# Minibinder substitutions against glutathione S-transferase kappa

The target is glutathione S-transferase kappa from leotiomyceta.

Target sequence: MAAPKITLYFDVVSPFAHIAFHVLKHSPTFAKCDITYVPIFLGGLLKACGSTPPIQIKNKAQWINQERRRWARYFSVPIVEKTPPGFPALTVAPQRALCAISKKAPERFVPAVEALFQSYWVEGNGQIGQPEGFGPVLEKVLGKDSTEQILKAMSQYEAKSLLLANTDRAFKSGAFGLPWFECTNPKGETEGFWGIDHLGQVAEFLGLDRSLDKGFRAVL

Starting binder sequence: DKNFAKAEKELKKYAKKYHRDSDKVARILKKIIKRLGIKDPADIYDLYGNAYFALDYFESWAN

Co-folded model of the target and the binder:
């Protein structure tokens, strides 16, 4: 019988993708899942969905700030109280770097994702979108020489086209925002779920035991 | 590269300044792309994606 599968589509700029990544990586409820993490560009996804010019939505920023803290608390995920300086960062560059890492140093990919989320959403690194900000973060994971190779590779066709293809893959699977969970159950059925508030439904669809994670008990 | 990073920085500045005027931000971005000689289709696509993202977030967060 095949292991339950989850593909998490993410962008470092999303606080809810940060929470989702932490939960999927650390929660015993998901421990038996085959989890794939796919870097996408949220701005590219919004463009693909045919978004009209942005409209001002009053109160939305306050709600998002409150909700990210609530969900982080429910699942015991570390997160900054105050949004990082200059939020939102433009994260095309670090997302391209992750695409390059996925090809050139795949064993370091998940540690690199974790380090970038840690730097942005736990440590409040307002420069995460710039090589001066994310480069030192990657050096701690890859070492100096490998990071220099990644900084070069991220500007090349393969990394740029991979980020575009990943974003298109998310769009074609039904994504319109992040986090997006593309889930395949042991029966081979595939469904998409949007948002940290749907992790309980992801667990149910995959036949997982939500009682193993106290975060689900707060909402049951 | 350096020109892409420069375009992102300028775009963020103008998106913050003109968040209620997406057509003006798009026109400014087109001029930035031409002035900096950005021709890679992936870079152009992602800069327009940045504009959609930045306008949505700055409109929500800037006020």
């Amino acid at each position: 019988m095949a292991a339950p599968k989850i593909t998490l589509y993410f962008d470092v700029v999303s606080p809810f993708a940060h929470i989702a990544f932490h939960v999927l990586k650390h929660s015993p409820t998901f421990a038996k899942c085959d989890i794939t993490y796919v870097p996408i560009f949220l701005g590219g996804l919004l463009k693909a969905c045919g978004s009209t010019p942005p409209i001002q939505i009053k109160n939305k920023a306050q709600w998002i700030n409150q909700e990210r803290r609530r969900w982080a608390r429910y699942f015991s995920v570390p997160i900054v109280e105050k949004t990082p300086p200059g939020f939102p960062a433009l994260t095309v560059a670090p997302q391209r770097a992750l695409c390059a890492i996925s090809k050139k140093a795949p064993e370091r990919f998940v540690p690199a994702v974790e380090a970038l989320f840690q730097s942005y959403w736990v440590e409040g690194n307002g420069q995460i979108g710039q090589p001066e900000g994310f480069g030192p973060v990657l050096e701690k994971v890859l070492g100096k020489d490998s990071t220099e190779q990644i900084l070069k590779a991220m500007s090349q066709y393969e990394a740029k086209s991979l980020l575009l293809a990943n974003t298109d893959r998310a769009f074609k699977s039904g994504a319109f925002g992040l986090p997006w969970f593309e889930c395949t159950n042991p029966k081979g059925e595939t469904e998409g779920f949007w948002g940290i508030d749907h992790l309980g439904q992801v667990a149910e669809f995959l036949g997982l035991d939500r009682s193993l994670d106290k975060g689900f008990r707060a909402v049951l | 590269d350096k020109n892409f990073a420069k375009a992102e920085k300028e775009l963020k500045k103008y998106a913050k300044k003109y968040h209620r005027d997406s057509d003006k931000v798009a026109r400014i971005l087109k001029k930035i792309i031409k002035r900096l000689g950005i021709k890679d289709p992936a870079d152009i696509y992602d800069l327009y994606g940045n504009a959609y993202f930045a306008l949505d977030y700055f409109e929500s967060w800037a006020n």

All structures and binding effects described here come from computed models of the complex, not from measurements.

## Helices 1 and 3 around target L90 and V92

E8D, in helix 1 of the starting binder, is expected to hurt binding. E8 lies against target L90, and the shorter aspartate may reach it less well. The mutant cannot be placed reliably on the target, so this explanation is tentative. E8 stays.

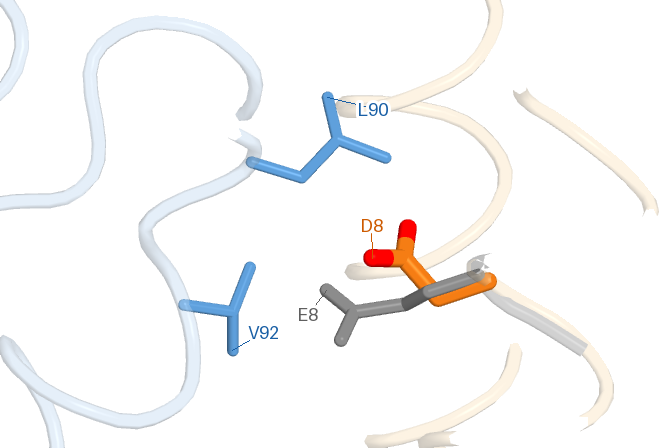
E8D is overlaid on the earlier pose near target L90 and V92, with the old side chain gray, the new one orange and target residues blue. The close-ups each come from a single predicted structure, whose polar contacts are dashed; the text counts only contacts that most of the models share.

A54S/F58V, in helix 3, is predicted to be severely damaging and is dropped. Neither original residue touches the target steadily, and the mutant's position is uncertain, so contacts do not explain the result. Serine and valine both suit helices less well than the residues they replace, which may matter.

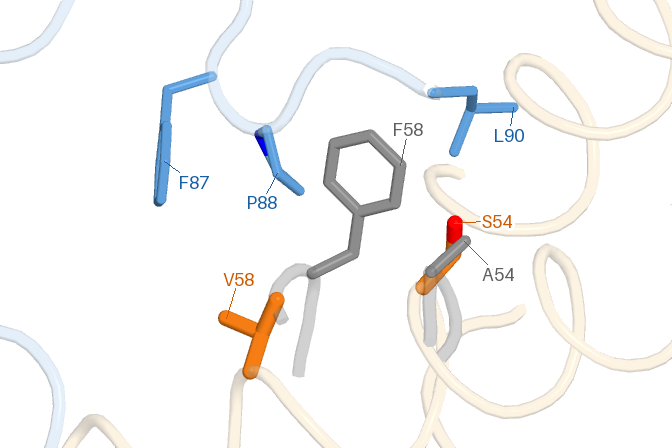
A54S/F58V is overlaid on the earlier pose near target F87, P88 and L90.

The D46V mutant is less likely to bind, by the model, and the start remains the best design so far. Binder D46 rests against target F41 and V92 and forms a salt bridge with R96. Valine cannot supply that charge pairing, a plausible cause, although no dependable binding geometry emerges for the mutant.

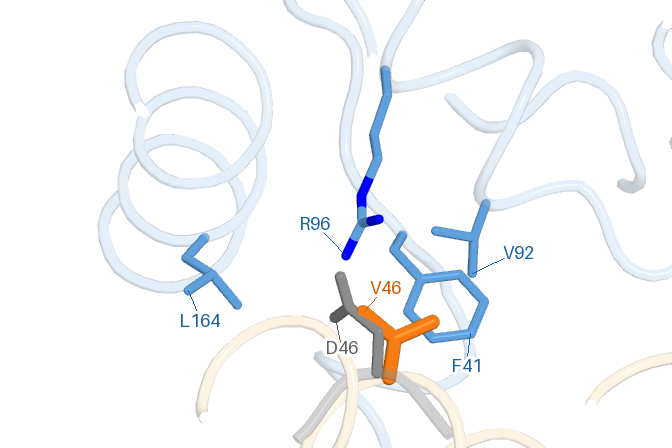
D46V is overlaid on the earlier pose near target F41, V92, R96 and L164.

A5Y/N50S is predicted to be advantageous and becomes the best design so far. Where binder A5 has no stable contact, Y5 reaches target A93 and P131, nonpolar surfaces that suit an aromatic ring. S50 keeps the asparagine's contact with target L90 but gives up F41. Elsewhere, binder D1 gains a hydrogen bond to target S155, while binder Y45 loses one to the backbone of target G44. The added ring packing may help, but neither substitution is tested alone.

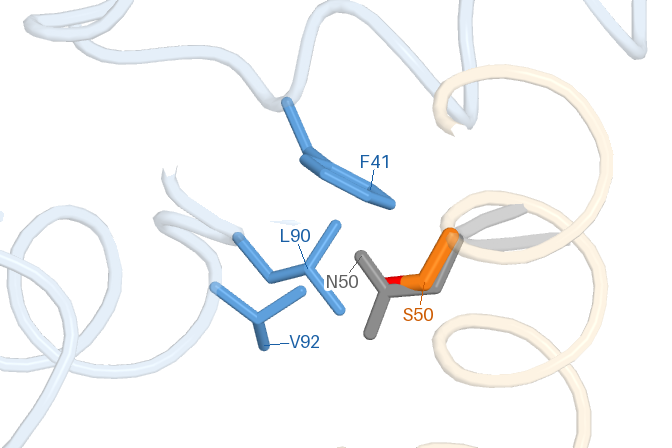
N50S is shown with target F41, L90 and V92.

## Helix 3 and the target's proline-containing loops

D56S/E59K is expected to help, and both substitutions are carried forward. Binder position 56 trades a salt bridge with target K60 for packing against P54, while K59 touches target Q56 as the glutamate does. Target L90 gains a contact with binder L11 and loses one with binder F53. These exchanges offer no clear explanation for the gain.

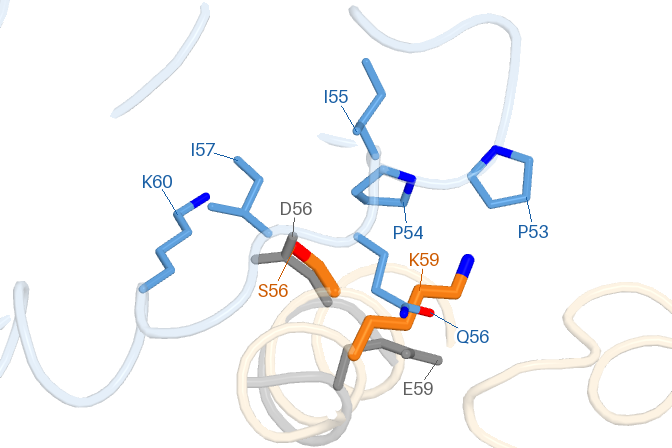
D56S/E59K is shown with target P53, P54, Q56, I57 and K60.

With A26Y/A54L, the binder is more likely to bind, by the model, and this mutant becomes the best design so far. Binder position 26, in helix 2, has no persistent target contact before or after. L54 reaches target L90, which alanine does not, while binder L11 and K12 lose their packing there. Leucine against leucine is a good hydrophobic match, though an indirect contribution from Y26 cannot be excluded.

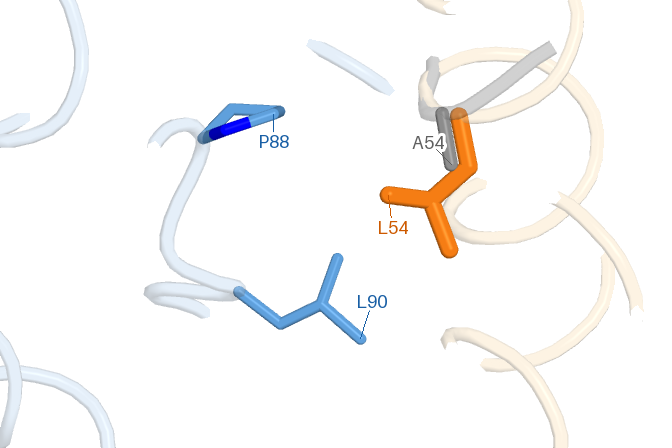
A54L is shown with target P88 and L90.

D1S/F53V is predicted to be damaging and is not kept. Binder position 1 only grazes target S155 with either side chain. F53 fits among target V13, L42, G43 and P88, whereas valine retains only G43. Emptying this largely hydrophobic site is the likelier cause, despite a new contact between binder L54 and target P88, but the two substitutions are not separated.

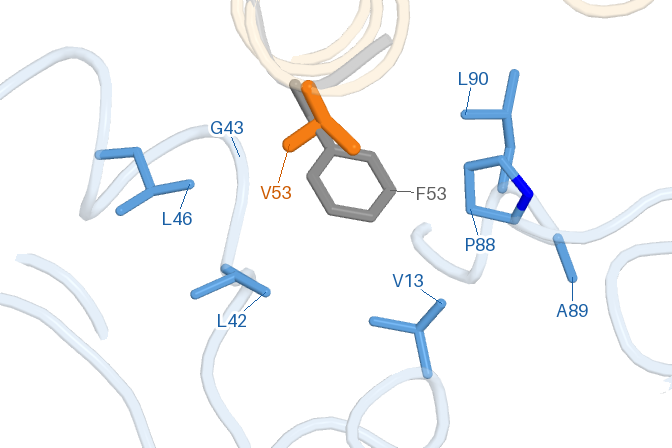
F53V is shown with target V13, L42, G43 and P88.

## The charged patch at target R96 and K160

D43L is expected to hurt binding greatly, so D43 stays. This binder aspartate forms salt bridges with both target R96 and K160, while leucine merely leans on K160. The backbone hydrogen bond from binder A42 to target R96 disappears, as does the contact of binder F53 with target G43. Binder Y45 picks up target F41, which apparently cannot make up for removing a negative charge from this basic patch.

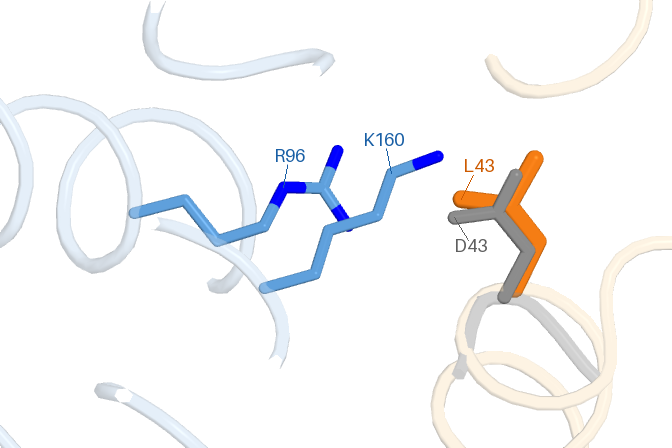
D43L is shown with target R96 and K160.

By the model, the F4M/D43E mutant is far less likely to bind, and it is set aside. Methionine loses the contact that binder F4 makes with target V92. E43 keeps the salt bridge to target K160 but not to R96, and binder A42 again loses its hydrogen bond. Side-chain length may therefore matter alongside charge at position 43, although the missing phenylalanine could share the blame.

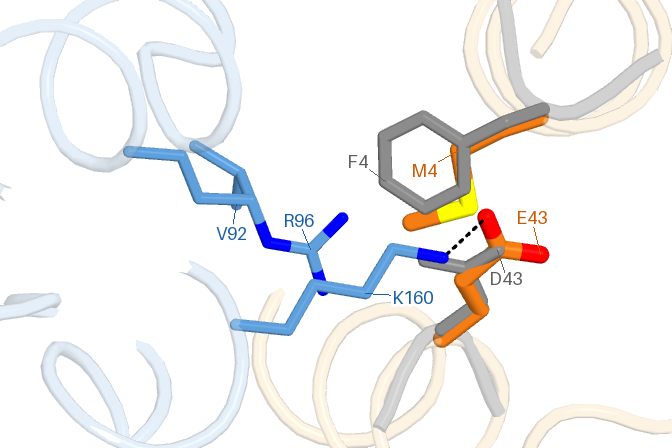
F4M/D43E is shown with target V92, R96 and K160.

D46E/L54F is predicted to be strongly damaging, and neither substitution is retained. Binder E46 preserves the aspartate's contacts, including the salt bridge to target R96, and adds target L164. F54 touches target P88 as well as L90. However, binder A42 loses its hydrogen bond to R96, and binder S50 parts from L90. The larger side chains may displace helix 3, gaining contacts at their neighbours' expense.

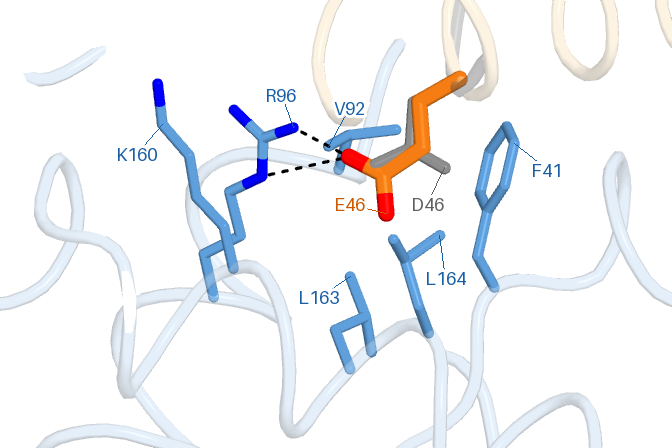
D46E is shown with target F41, V92, R96 and L164.

## The later turns of helix 3

Y52W/L54W is expected to hurt substantially, leaving the best design so far unchanged. Binder W52 keeps the tyrosine's packing against target L46 and K47, adding G50 and a hydrogen bond to the L46 backbone. W54 reaches target P88 in addition to L90, and binder D1 gains a salt bridge to target K160. Meanwhile, binder F53 loses target V13 and binder Y57 loses target F87. Extra bulk may unseat these aromatic residues, though which tryptophan is responsible is unresolved.

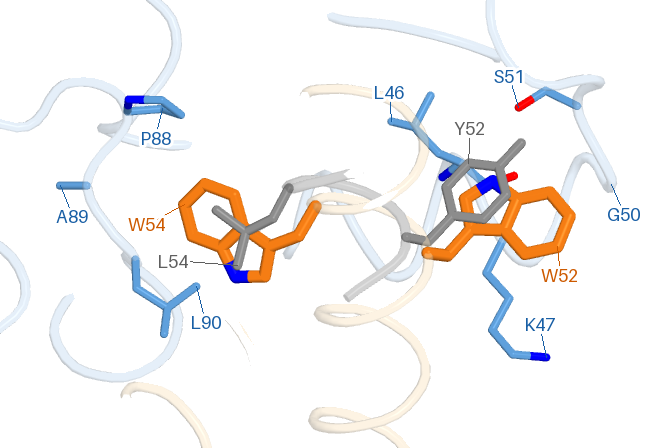
Y52W/L54W is shown with target L46, K47, G50, P88 and L90.

S56D, which restores the starting residue, is predicted to be advantageous and is carried forward. In the best design so far, S56 no longer holds a steady target contact. D56 settles against target P54, as do binder L55 and K59, and binder S22 meets target P53. The earlier salt bridge to target K60 does not return, so closer seating along this loop is the more plausible benefit. The result also suggests that D56S/E59K owes its gain to the lysine, although the surrounding sequence differs.

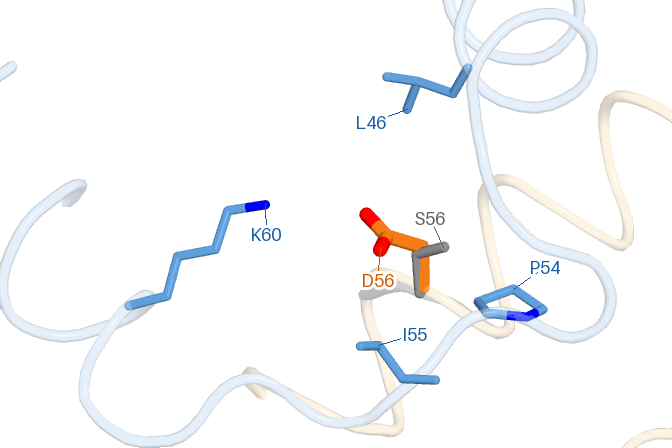
S56D is shown with target L46, P54, I55 and K60.

L55Y makes the design less likely to bind, by the model, and L55 is retained. The leucine sits against target P54, whereas tyrosine only brushes target T52. The contacts of binder S22 with target P53 and binder D56 with target P54 also vanish, suggesting that the ring fits poorly beside this loop.

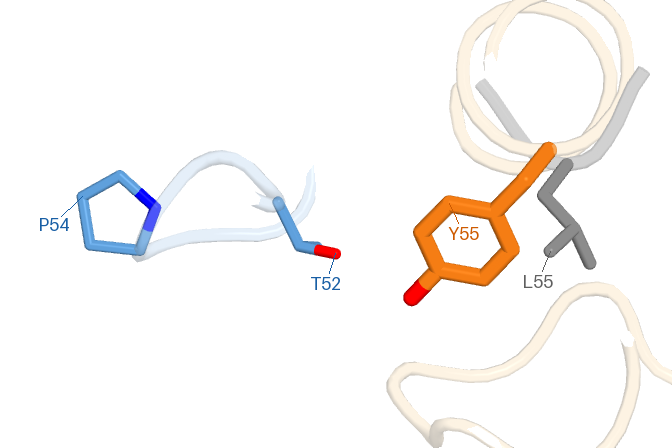
L55Y is shown with target T52 and P54.

## Helix 1 and the binder's C-terminal tail

E8D, now applied to the best design so far, is expected to hurt and is not adopted. Both acidic side chains touch target L90, but in the mutant binder S50 no longer does. The longer glutamate may support better packing around L90, consistent with the outcome of this substitution in the starting binder.

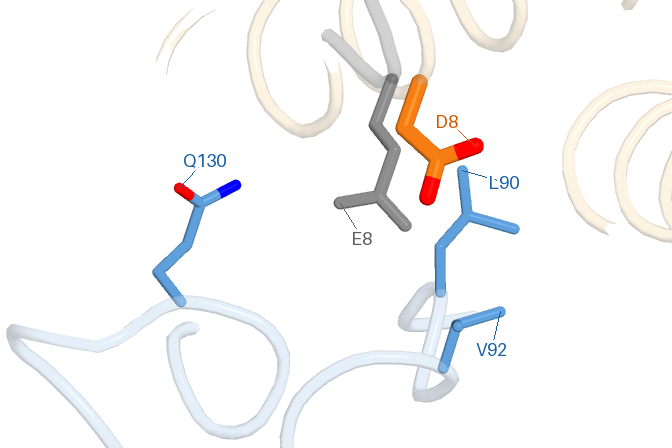
E8D is shown with target L90, V92 and Q130.

W61L, in the binder's tail, is expected to help and is kept. Tryptophan lies against target A61 and I64, while leucine makes only glancing contact with target K58, N59 and A61. New backbone-to-backbone hydrogen bonds join binder K59 to target I57, and binder S60 to target N59 and K60. The smaller side chain probably lets the two main chains approach closely enough to pair.

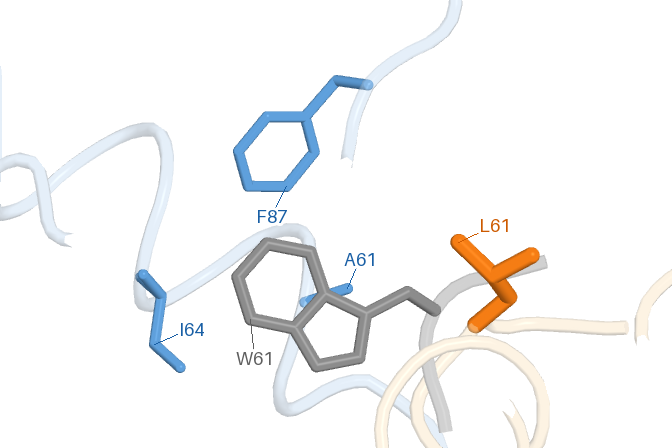
W61L is shown with target A61, I64 and F87.

## The whole interface

The best design overall carries A5Y/A26Y/N50S/A54L/E59K/W61L. By the model, it is far more likely to bind than the start, and its interface is predicted with confidence.

Final binder sequence: DKNFYKAEKELKKYAKKYHRDSDKVYRILKKIIKRLGIKDPADIYDLYGSAYFLLDYFKSLAN

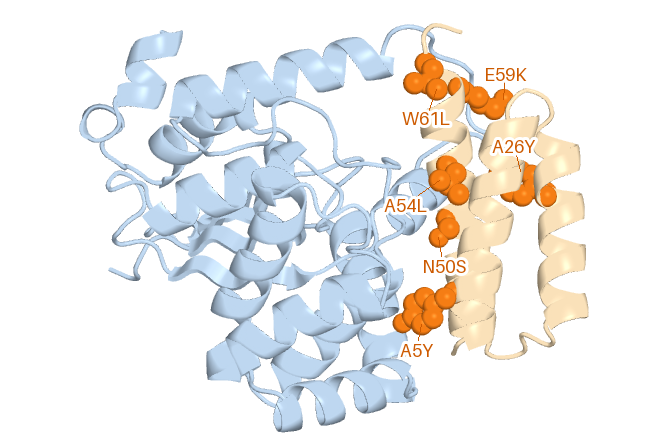
The final complex is shown with the target pale blue, the binder pale orange and side chains that differ from the start as orange spheres.

The predictions favor a binder whose helix 3 combines short acidic side chains with well-fitted hydrophobic ones. Binder D43 and D46, supported by D40, pair with the basic patch at target R96 and K160. Binder F53 fills the site lined by target V13, L42, G43 and P88, with Y52 and Y57 packing nearby. Leucine at binder position 54 meets target L90, while binder L55 and D56 sit against target P54. On helix 1, the favored design has aromatic residues at positions 4 and 5, facing target V92, A93 and P131, and glutamate at position 8. In the tail, leucine is preferred to tryptophan at position 61, apparently leaving room for backbone pairing.

The predictions disfavor replacing binder D43 or D46 with a hydrophobic residue, shortening E8 and placing tyrosine at position 55. With less certainty, because the evidence comes from paired substitutions, they also disfavor glutamate at 43 or 46, methionine at 4, tryptophan at 52, valine at 53 or 58, and serine or a large aromatic residue at 54. Added bulk is best avoided where it costs neighbouring residues their contacts.